# Side-chain swaps in a minibinder against an Onchocercidae cytidyltransferase-like protein

The starting design, a 76-residue minibinder, was modelled with its first strand paired to a strand of the target, a cytidyltransferase-like domain-containing protein from Onchocercidae.

Starting binder: MKRYLFGLGLPDPDGLLPPEDFPRTDDEKRDYLRFQVRAAKAEGLDLDNVELEQIGADDPDLDAIFEEVLAEVKAE

Target, possibly a single domain of the protein: MDDIALLVIGPKFMQDIGILLASISKTITNKLYVRVAAELDLFEVLSQVYMEGSRVCDTLDIRIIIDDSRERTFKTIISEDKTIECNRTIEKSYDAVVLGGTFDRLHNGHKLLLSRAVMAASERIICGITCGDMIKSKISNDLAELQSIRREDFFSPHVNFALASLN

In silico complex, binder last:
Amino acid sequence: MDDIALLVIGPKFMQDIGILLASISKTITNKLYVRVAAELDLFEVLSQVYMEGSRVCDTLDIRIIIDDSRERTFKTIISEDKTIECNRTIEKSYDAVVLGGTFDRLHNGHKLLLSRAVMAASERIICGITCGDMIKSKISNDLAELQSIRREDFFSPHVNFALASLN
Amino acid sequence: MKRYLFGLGLPDPDGLLPPEDFPRTDDEKRDYLRFQVRAAKAEGLDLDNVELEQIGADDPDLDAIFEEVLAEVKAE
């Protein structure tokens, strides 16, 4: 059993994505990184993969790569076609995106929301986090999870995460 | 002129998320959006050039609540 794999999604894999993810989760135990073919609508695929992943393989940490030029090597690569092109240009229509919520235990809905923010924002993603005595450990956990996602999923030069404290 | 986008929140197909992640009542939606708008104001964003995007099902009440919250926070 491998710990980590890369899944390269093209049009054929999207036809039965839930069945595919359930099958992958039987052999991949930790993380599934995902690249999406450039010909596909990125947000549509993000939505389907994250939601289907929650339904069929909730123990697998799915990370869809959006804007990361870093070269990564994978022992296991699952692809429908070795020639699939995944590099794309994302036109970011907003200067900043503002979010709120709980980020201390990220699930696929958070990843989808953050992914949309990365696709939309050219300068900043602002995550509103409440600063009160009862939530100090929650704030620390939220920061750690956001930085992990930034390192793993969303390496975009010039997109800055800023945390806003309302106290 | 800079443009700012506000997110609605998380998709919740199973109906299990807490209100801070998926507001359901008008009061919860108002609190959620007020939190976001205040965060934007604290970061110095121009509240006159903002848009709301809904992820998942359309909620026409949310657009109206957003307009009210914008006016409220601008007046603070």
């Amino acid at each position: 059993m491998d710990d980590i794999a890369l899944l390269v999604i093209g049009p054929k894999f999207m036809q039965d994505i839930g069945i595919l993810l359930a099958s992958i989760s039987k052999t991949i135990t930790n993380k599934l990184y995902v690249r999406v073919a450039a010909e596909l609508d990125l947000f549509e695929v993000l939505s389907q993969v994250y939601m289907e992943g929650s339904r069929v393989c909730d123990t697998l940490d799915i990370r869809i790569i959006i804007d990361d030029s870093r070269e990564r090597t994978f022992k296991t690569i699952i692809s429908e076609d070795k020639t699939i092109e995944c590099n794309r240009t994302i036109e970011k229509s907003y200067d900043a995106v503002v979010l709120g919520g709980t980020f201390d235990r990220l699930h696929n809905g958070h990843k989808l929301l953050l992914s949309r923010a990365v696709m939309a924002a050219s300068e900043r993603i602002i995550c509103g986090i409440t600063c009160g005595d009862m939530i100090k450990s929650k704030i620390s956990n939220d920061l750690a999870e956001l930085q992990s996602i930034r390192r793993e999923d969303f390496f975009s030069p010039h997109v800055n995460f800023a945390l806003a404290s309302l106290n | 002129m800079k443009r700012y986008l506000f997110g609605l929140g998380l998709p919740d197909p199973d109906g299990l998320l807490p209100p801070e992640d998926f507001p359901r009542t008008d009061d919860e939606k108002r609190d959620y959006l007020r939190f976001q708008v205040r965060a934007a104001k604290a970061e110095g964003l121009d509240l006159d050039n903002v848009e709301l995007e809904q992820i998942g099902a359309d909620d026409p009440d949310l657009d109206a609540i957003f307009e009210e919250v914008l006016a409220e926070v601008k007046a603070e």

The binder's first strand ran along target Y94 to V98, its first helix lay across the target's sheet, and its second strand reached target Y94 and R116. All structures and changes in binding were computed, and none was checked experimentally. Below, residues belong to the binder unless labelled as the target's.

## Trial 1: L5->H + F35->Y + A40->L

L5 rested against target Y94 and V97, F35 covered target G100, G128 to T130 and L166, and A40 grazed target V98. Predicted affinity fell relative to the start. H5 kept leucine's contacts, Y35 left target G100 and hydrogen-bonded to the target I129 backbone, and L40 met target V98. Histidine's polarity may have been costly, but no swap was isolated.

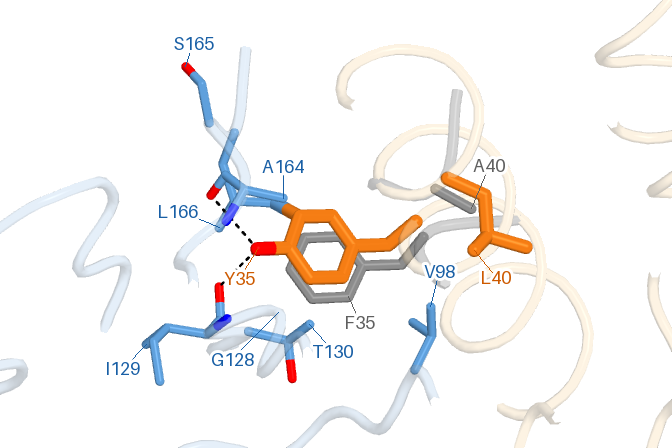
F35->Y + A40->L near target V98, I129 and T130, with old side chains gray, new ones orange and target residues blue. Each close-up shows one of several predicted models, with close polar atoms joined by dashes; the discussion ignores those that don't recur across predictions.

## Trial 2: L10->M + Y32->A + A39->E

L10 touched target G109 and L113, Y32 hydrogen-bonded to the target G100 backbone, and A39 skimmed target G128, A164 and L166. The modelled interface improved greatly, and this design became the running best. M10 and A32 had no lasting target contacts, and E39 only slight ones. However, L16 gained target Y50 and N108, and D21 hydrogen-bonded to target H107. The loop may have settled more favorably, though no single swap can be credited.

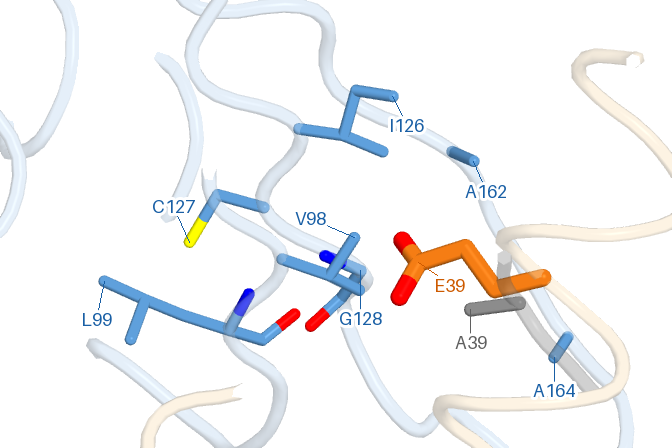
A39->E beside target I126, G128 and A162.

## Trial 3: L5->K

L5 lay against target Y94 and V97, its backbone paired with target A96 and V98. With lysine, the design was far inferior by the score to the running best. K5 preserved those contacts, although Q36 lost its hydrogen bond to the target V98 backbone. A charge was probably poorly accommodated on this largely nonpolar patch.

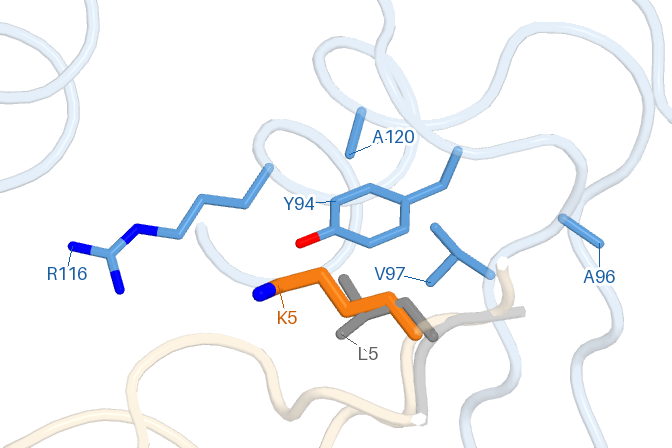
L5->K near target Y94, V97 and R116.

## Trial 4: L5->E

The same leucine, beside target Y94 and V97, was exchanged for an acidic residue. Predicted affinity fell sharply. E5 kept the backbone pairing but lost target V97. Since both charges were unfavorable, the cost of shielding a charged group from water seemed a likelier cause than its sign.

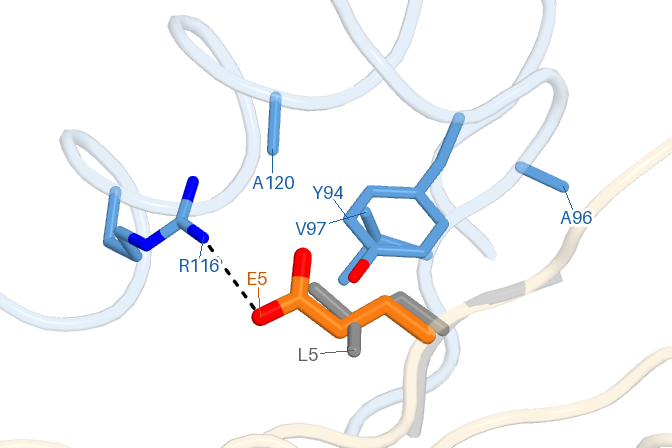
L5->E near target Y94, V97 and R116.

## Trial 5: E51->R

E51, on the second strand, leaned on target Y94 and hydrogen-bonded to it. The variant ranked far worse. R51 still touched the tyrosine but made no hydrogen bond, and L16 lost several target contacts. Glutamate can accept a bond from a tyrosine hydroxyl, a role that arginine presumably could not fill.

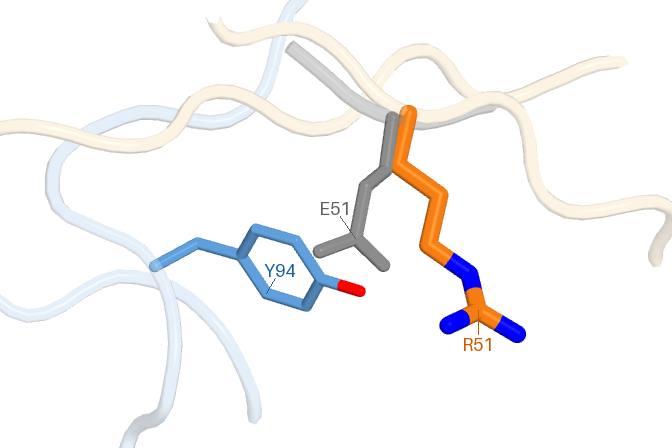
E51->R beside target Y94.

## Trial 6: L5->N + F6->E + A40->V

L5 contacted target Y94 and V97, F6 lay over target V98, and A40 brushed that same valine. The modelled interface deteriorated severely. The binder adopted a different pose, in which N5 and E6 made no stable target contact and V40 met target A96. Making two adjacent hydrophobic residues polar may have undone the strand pairing.

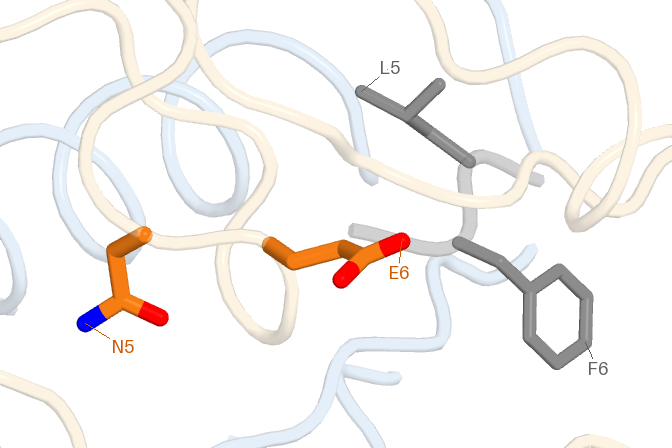
L5->N + F6->E, with the old binder superposed on the new pose and no target residue near enough to draw.

## Trial 7: Y4->W + F22->H + L45->V

Y4 touched target A96, F22 sat against target H107 and L113, and L45 met target I126. This combination proved far inferior by the score. The pose shifted: W4 additionally reached target R124, H22 disengaged, and the shorter V45 only grazed the sheet. Lost hydrophobic contact was a plausible cause, as was tryptophan's bulk.

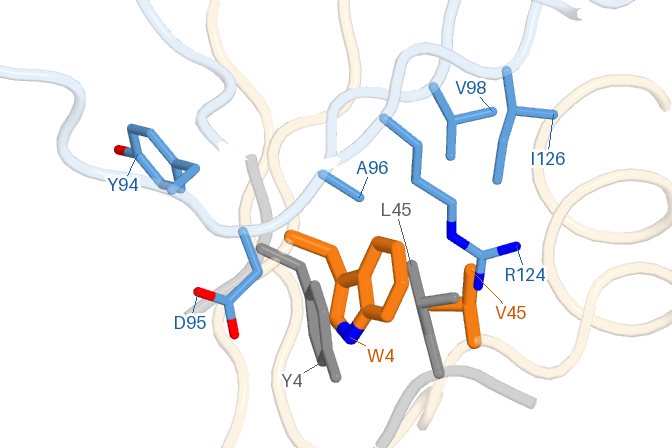
Y4->W + L45->V near target A96, R124 and I126.

## Trial 8: E53->I

E53 lay alongside target R116 and formed a salt bridge with it. A large drop in predicted affinity followed the swap. I53 had no persistent target contact, and F22 lost target H107 and L113. The charge pair, which isoleucine cannot form, probably helped hold the binder against this target helix.

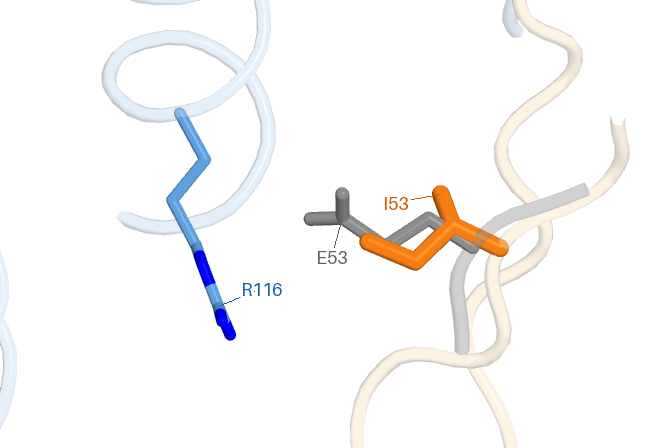
E53->I beside target R116.

## Trial 9: Q36->M + E53->L + I55->F

Q36 touched target V98 to G100 and hydrogen-bonded to the target V98 backbone, E53 paired with target R116, and I55 met target L113 and R116. The design ranked much worse. M36 and F55 retained their neighbors, but the hydrogen bond vanished and L53 hardly reached the arginine. Given trial 8, the missing salt bridge could have sufficed to explain the decline.

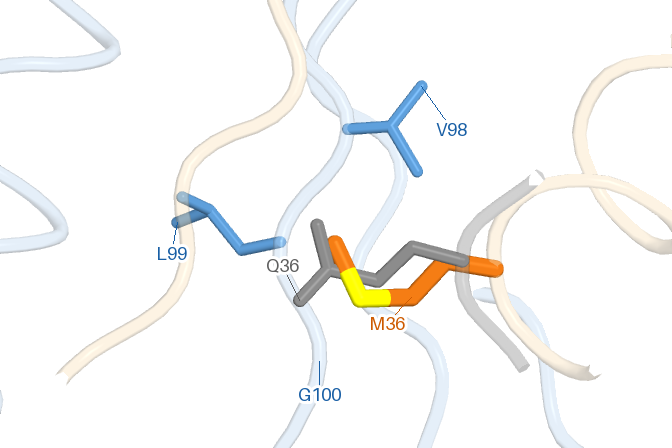
Q36->M beside target V98, L99 and G100.

## Trial 10: D21->N

D21, in the loop after the first strand, hydrogen-bonded to target H107. With the neutral amide, the modelled interface deteriorated. N21 bonded instead to target T102 and the target D104 backbone and touched target H110, while L16 lost several contacts. The histidine bond, or the negative charge itself, may have positioned the loop better than these replacements.

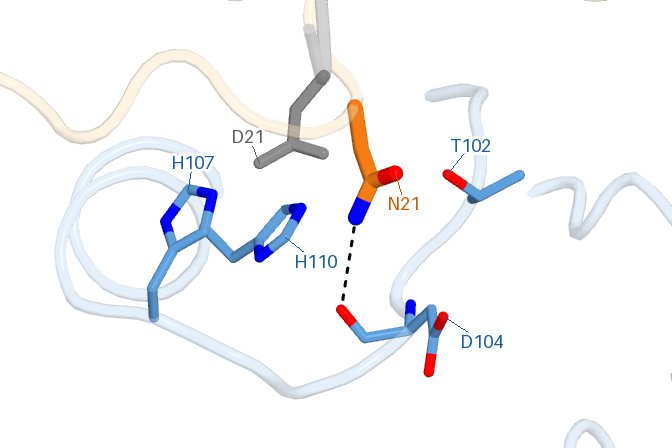
D21->N among target T102, D104, H107 and H110.

## Trial 11: G7->V

G7 paired with target V98 through its backbone. Predicted affinity rose, and the valine was carried forward in the new running best. V7 kept that bond without adding contacts, and Q36 lost its own bond to target V98, so the contacts did not explain the gain. Valine favors strand conformations far more than glycine and may have steadied the pairing.

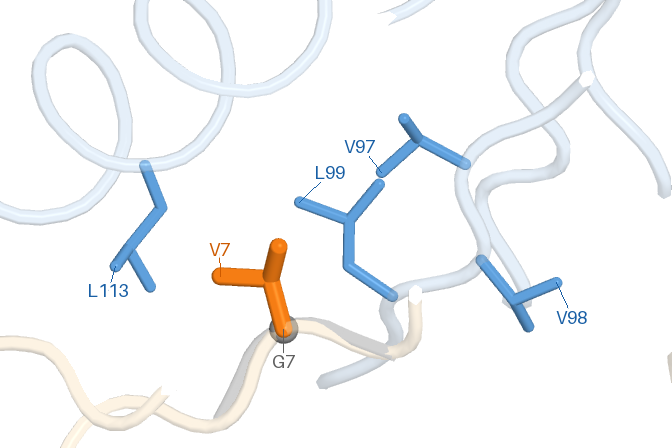
G7->V near target V97, V98, L99 and L113.

## Trial 12: E43->Q

E43, on the first helix, formed a salt bridge with target R124 and touched target I126. The ranking was essentially unchanged, and glutamate was retained. Q43 kept the isoleucine contact but lost the bridge, suggesting that this charge pair contributed little.

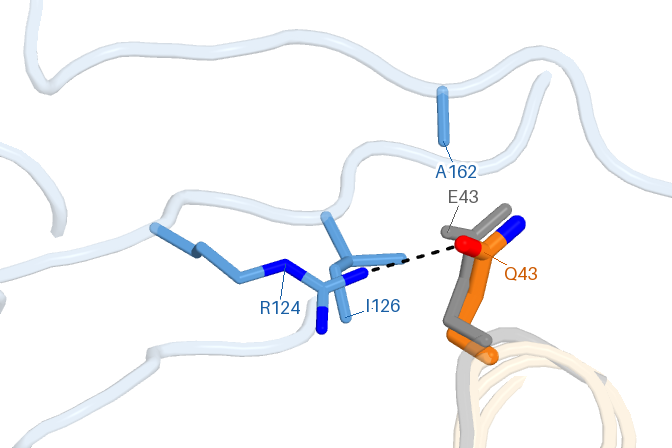
E43->Q near target R124 and I126.

## Trial 13: L5->F + G15->V + Q36->M

L5 adjoined target Y94 and V97, G15 lightly touched target M51, and Q36 rested on target V98 and L99. The result was far inferior by the score. F5 extended to target R116 and A120, V15 made no steady contact, and M36 kept glutamine's neighbors. The ring may have crowded its site, or valine may have strained the loop.

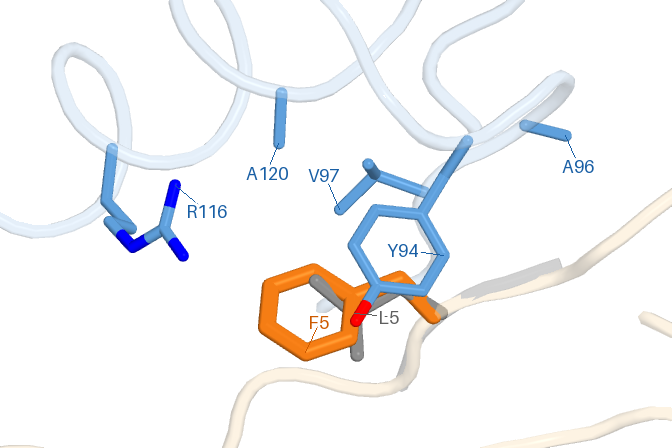
L5->F among target Y94, V97, R116 and A120.

## Trial 14: L16->G

L16 nestled among target Y50, M51, N108, G109 and L112. Predicted affinity stayed about level, and the running best kept its leucine. G16 merely brushed target M51 and G109. The leucine's contacts thus appeared dispensable, making their loss a doubtful explanation for earlier declines.

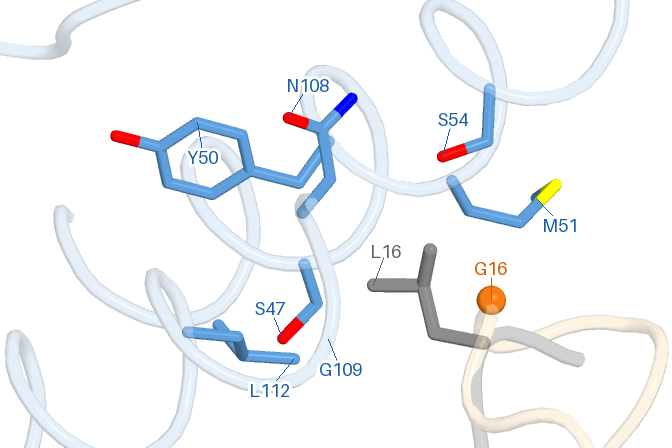
L16->G near target Y50, M51, N108 and L112.

## Trial 15: V7->I

V7 engaged target V98 through its backbone alone. The isoleucine variant ranked about equally and was not adopted. I7 kept the pairing and added contacts with target V97, R116 and A117. Both residues branch at the beta carbon, so strand preference may have mattered more than reach.

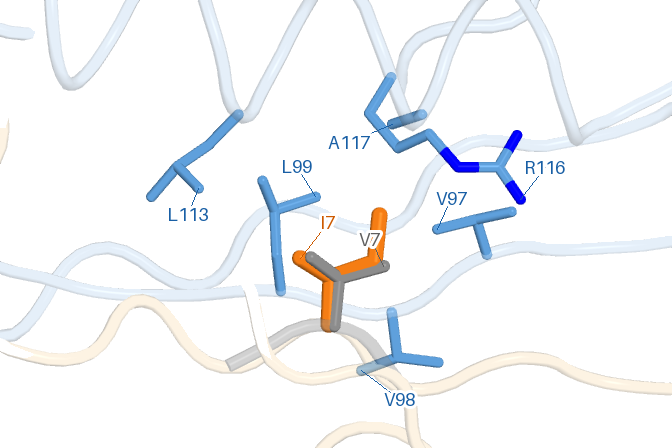
V7->I near target V97, V98, R116 and A117.

## Trial 16: L5->K + V7->A + L45->V

L5 touched target Y94 and V97, V7 paired with target V98, and L45 contacted target I126. The modelled interface deteriorated greatly. Backbone pairing persisted, but K5 sat near the like-charged target R116, and V45 scarcely reached the sheet. Lysine alone had been very costly in trial 3, leaving the other swaps' effects unresolved.

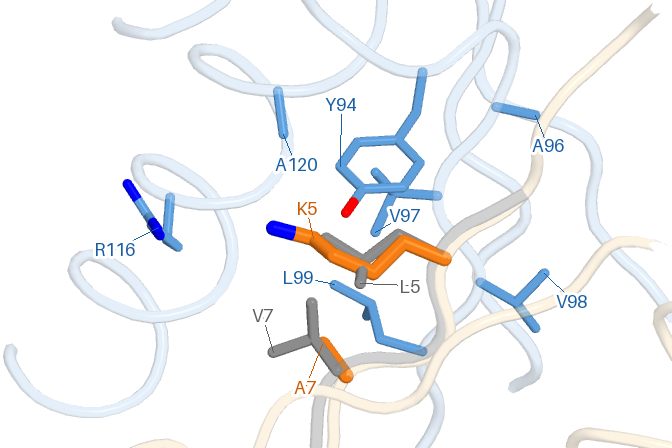
L5->K + V7->A near target Y94, V97, V98 and R116.

## The resulting design

The best design came from trial 11 and carried G7->V + L10->M + Y32->A + A39->E. It ranked far better than the start, with a confidently predicted interface in which E39 hydrogen-bonded to the target G128 backbone.

Final binder: MKRYLFVLGMPDPDGLLPPEDFPRTDDEKRDALRFQVREAKAEGLDLDNVELEQIGADDPDLDAIFEEVLAEVKAE

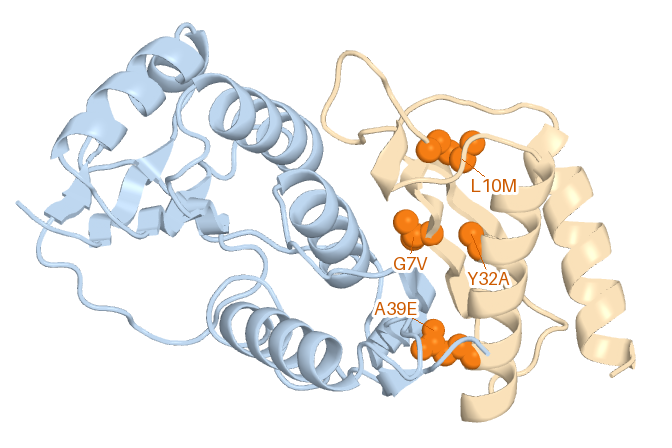
The whole final complex, with the target pale blue, the binder pale orange and side chains that differ from the start as orange spheres.

## What the target favors

The predictions favored a binder strand paired with target D95 to V98, with leucine at position 5 against target Y94 and V97, and valine or isoleucine at position 7. They also favored three acidic residues: E51 for target Y94, E53 for target R116 and D21 for target H107. Hydrophobic F6, F22 and L45 appeared worth keeping, although they were changed only in combinations.

The predictions argued against either charge at position 5, arginine at 51, nonpolar residues at 53 and asparagine at 21. The L16 side chain and the E43 charge were expendable in the models, and additional contacts did not by themselves raise predicted affinity.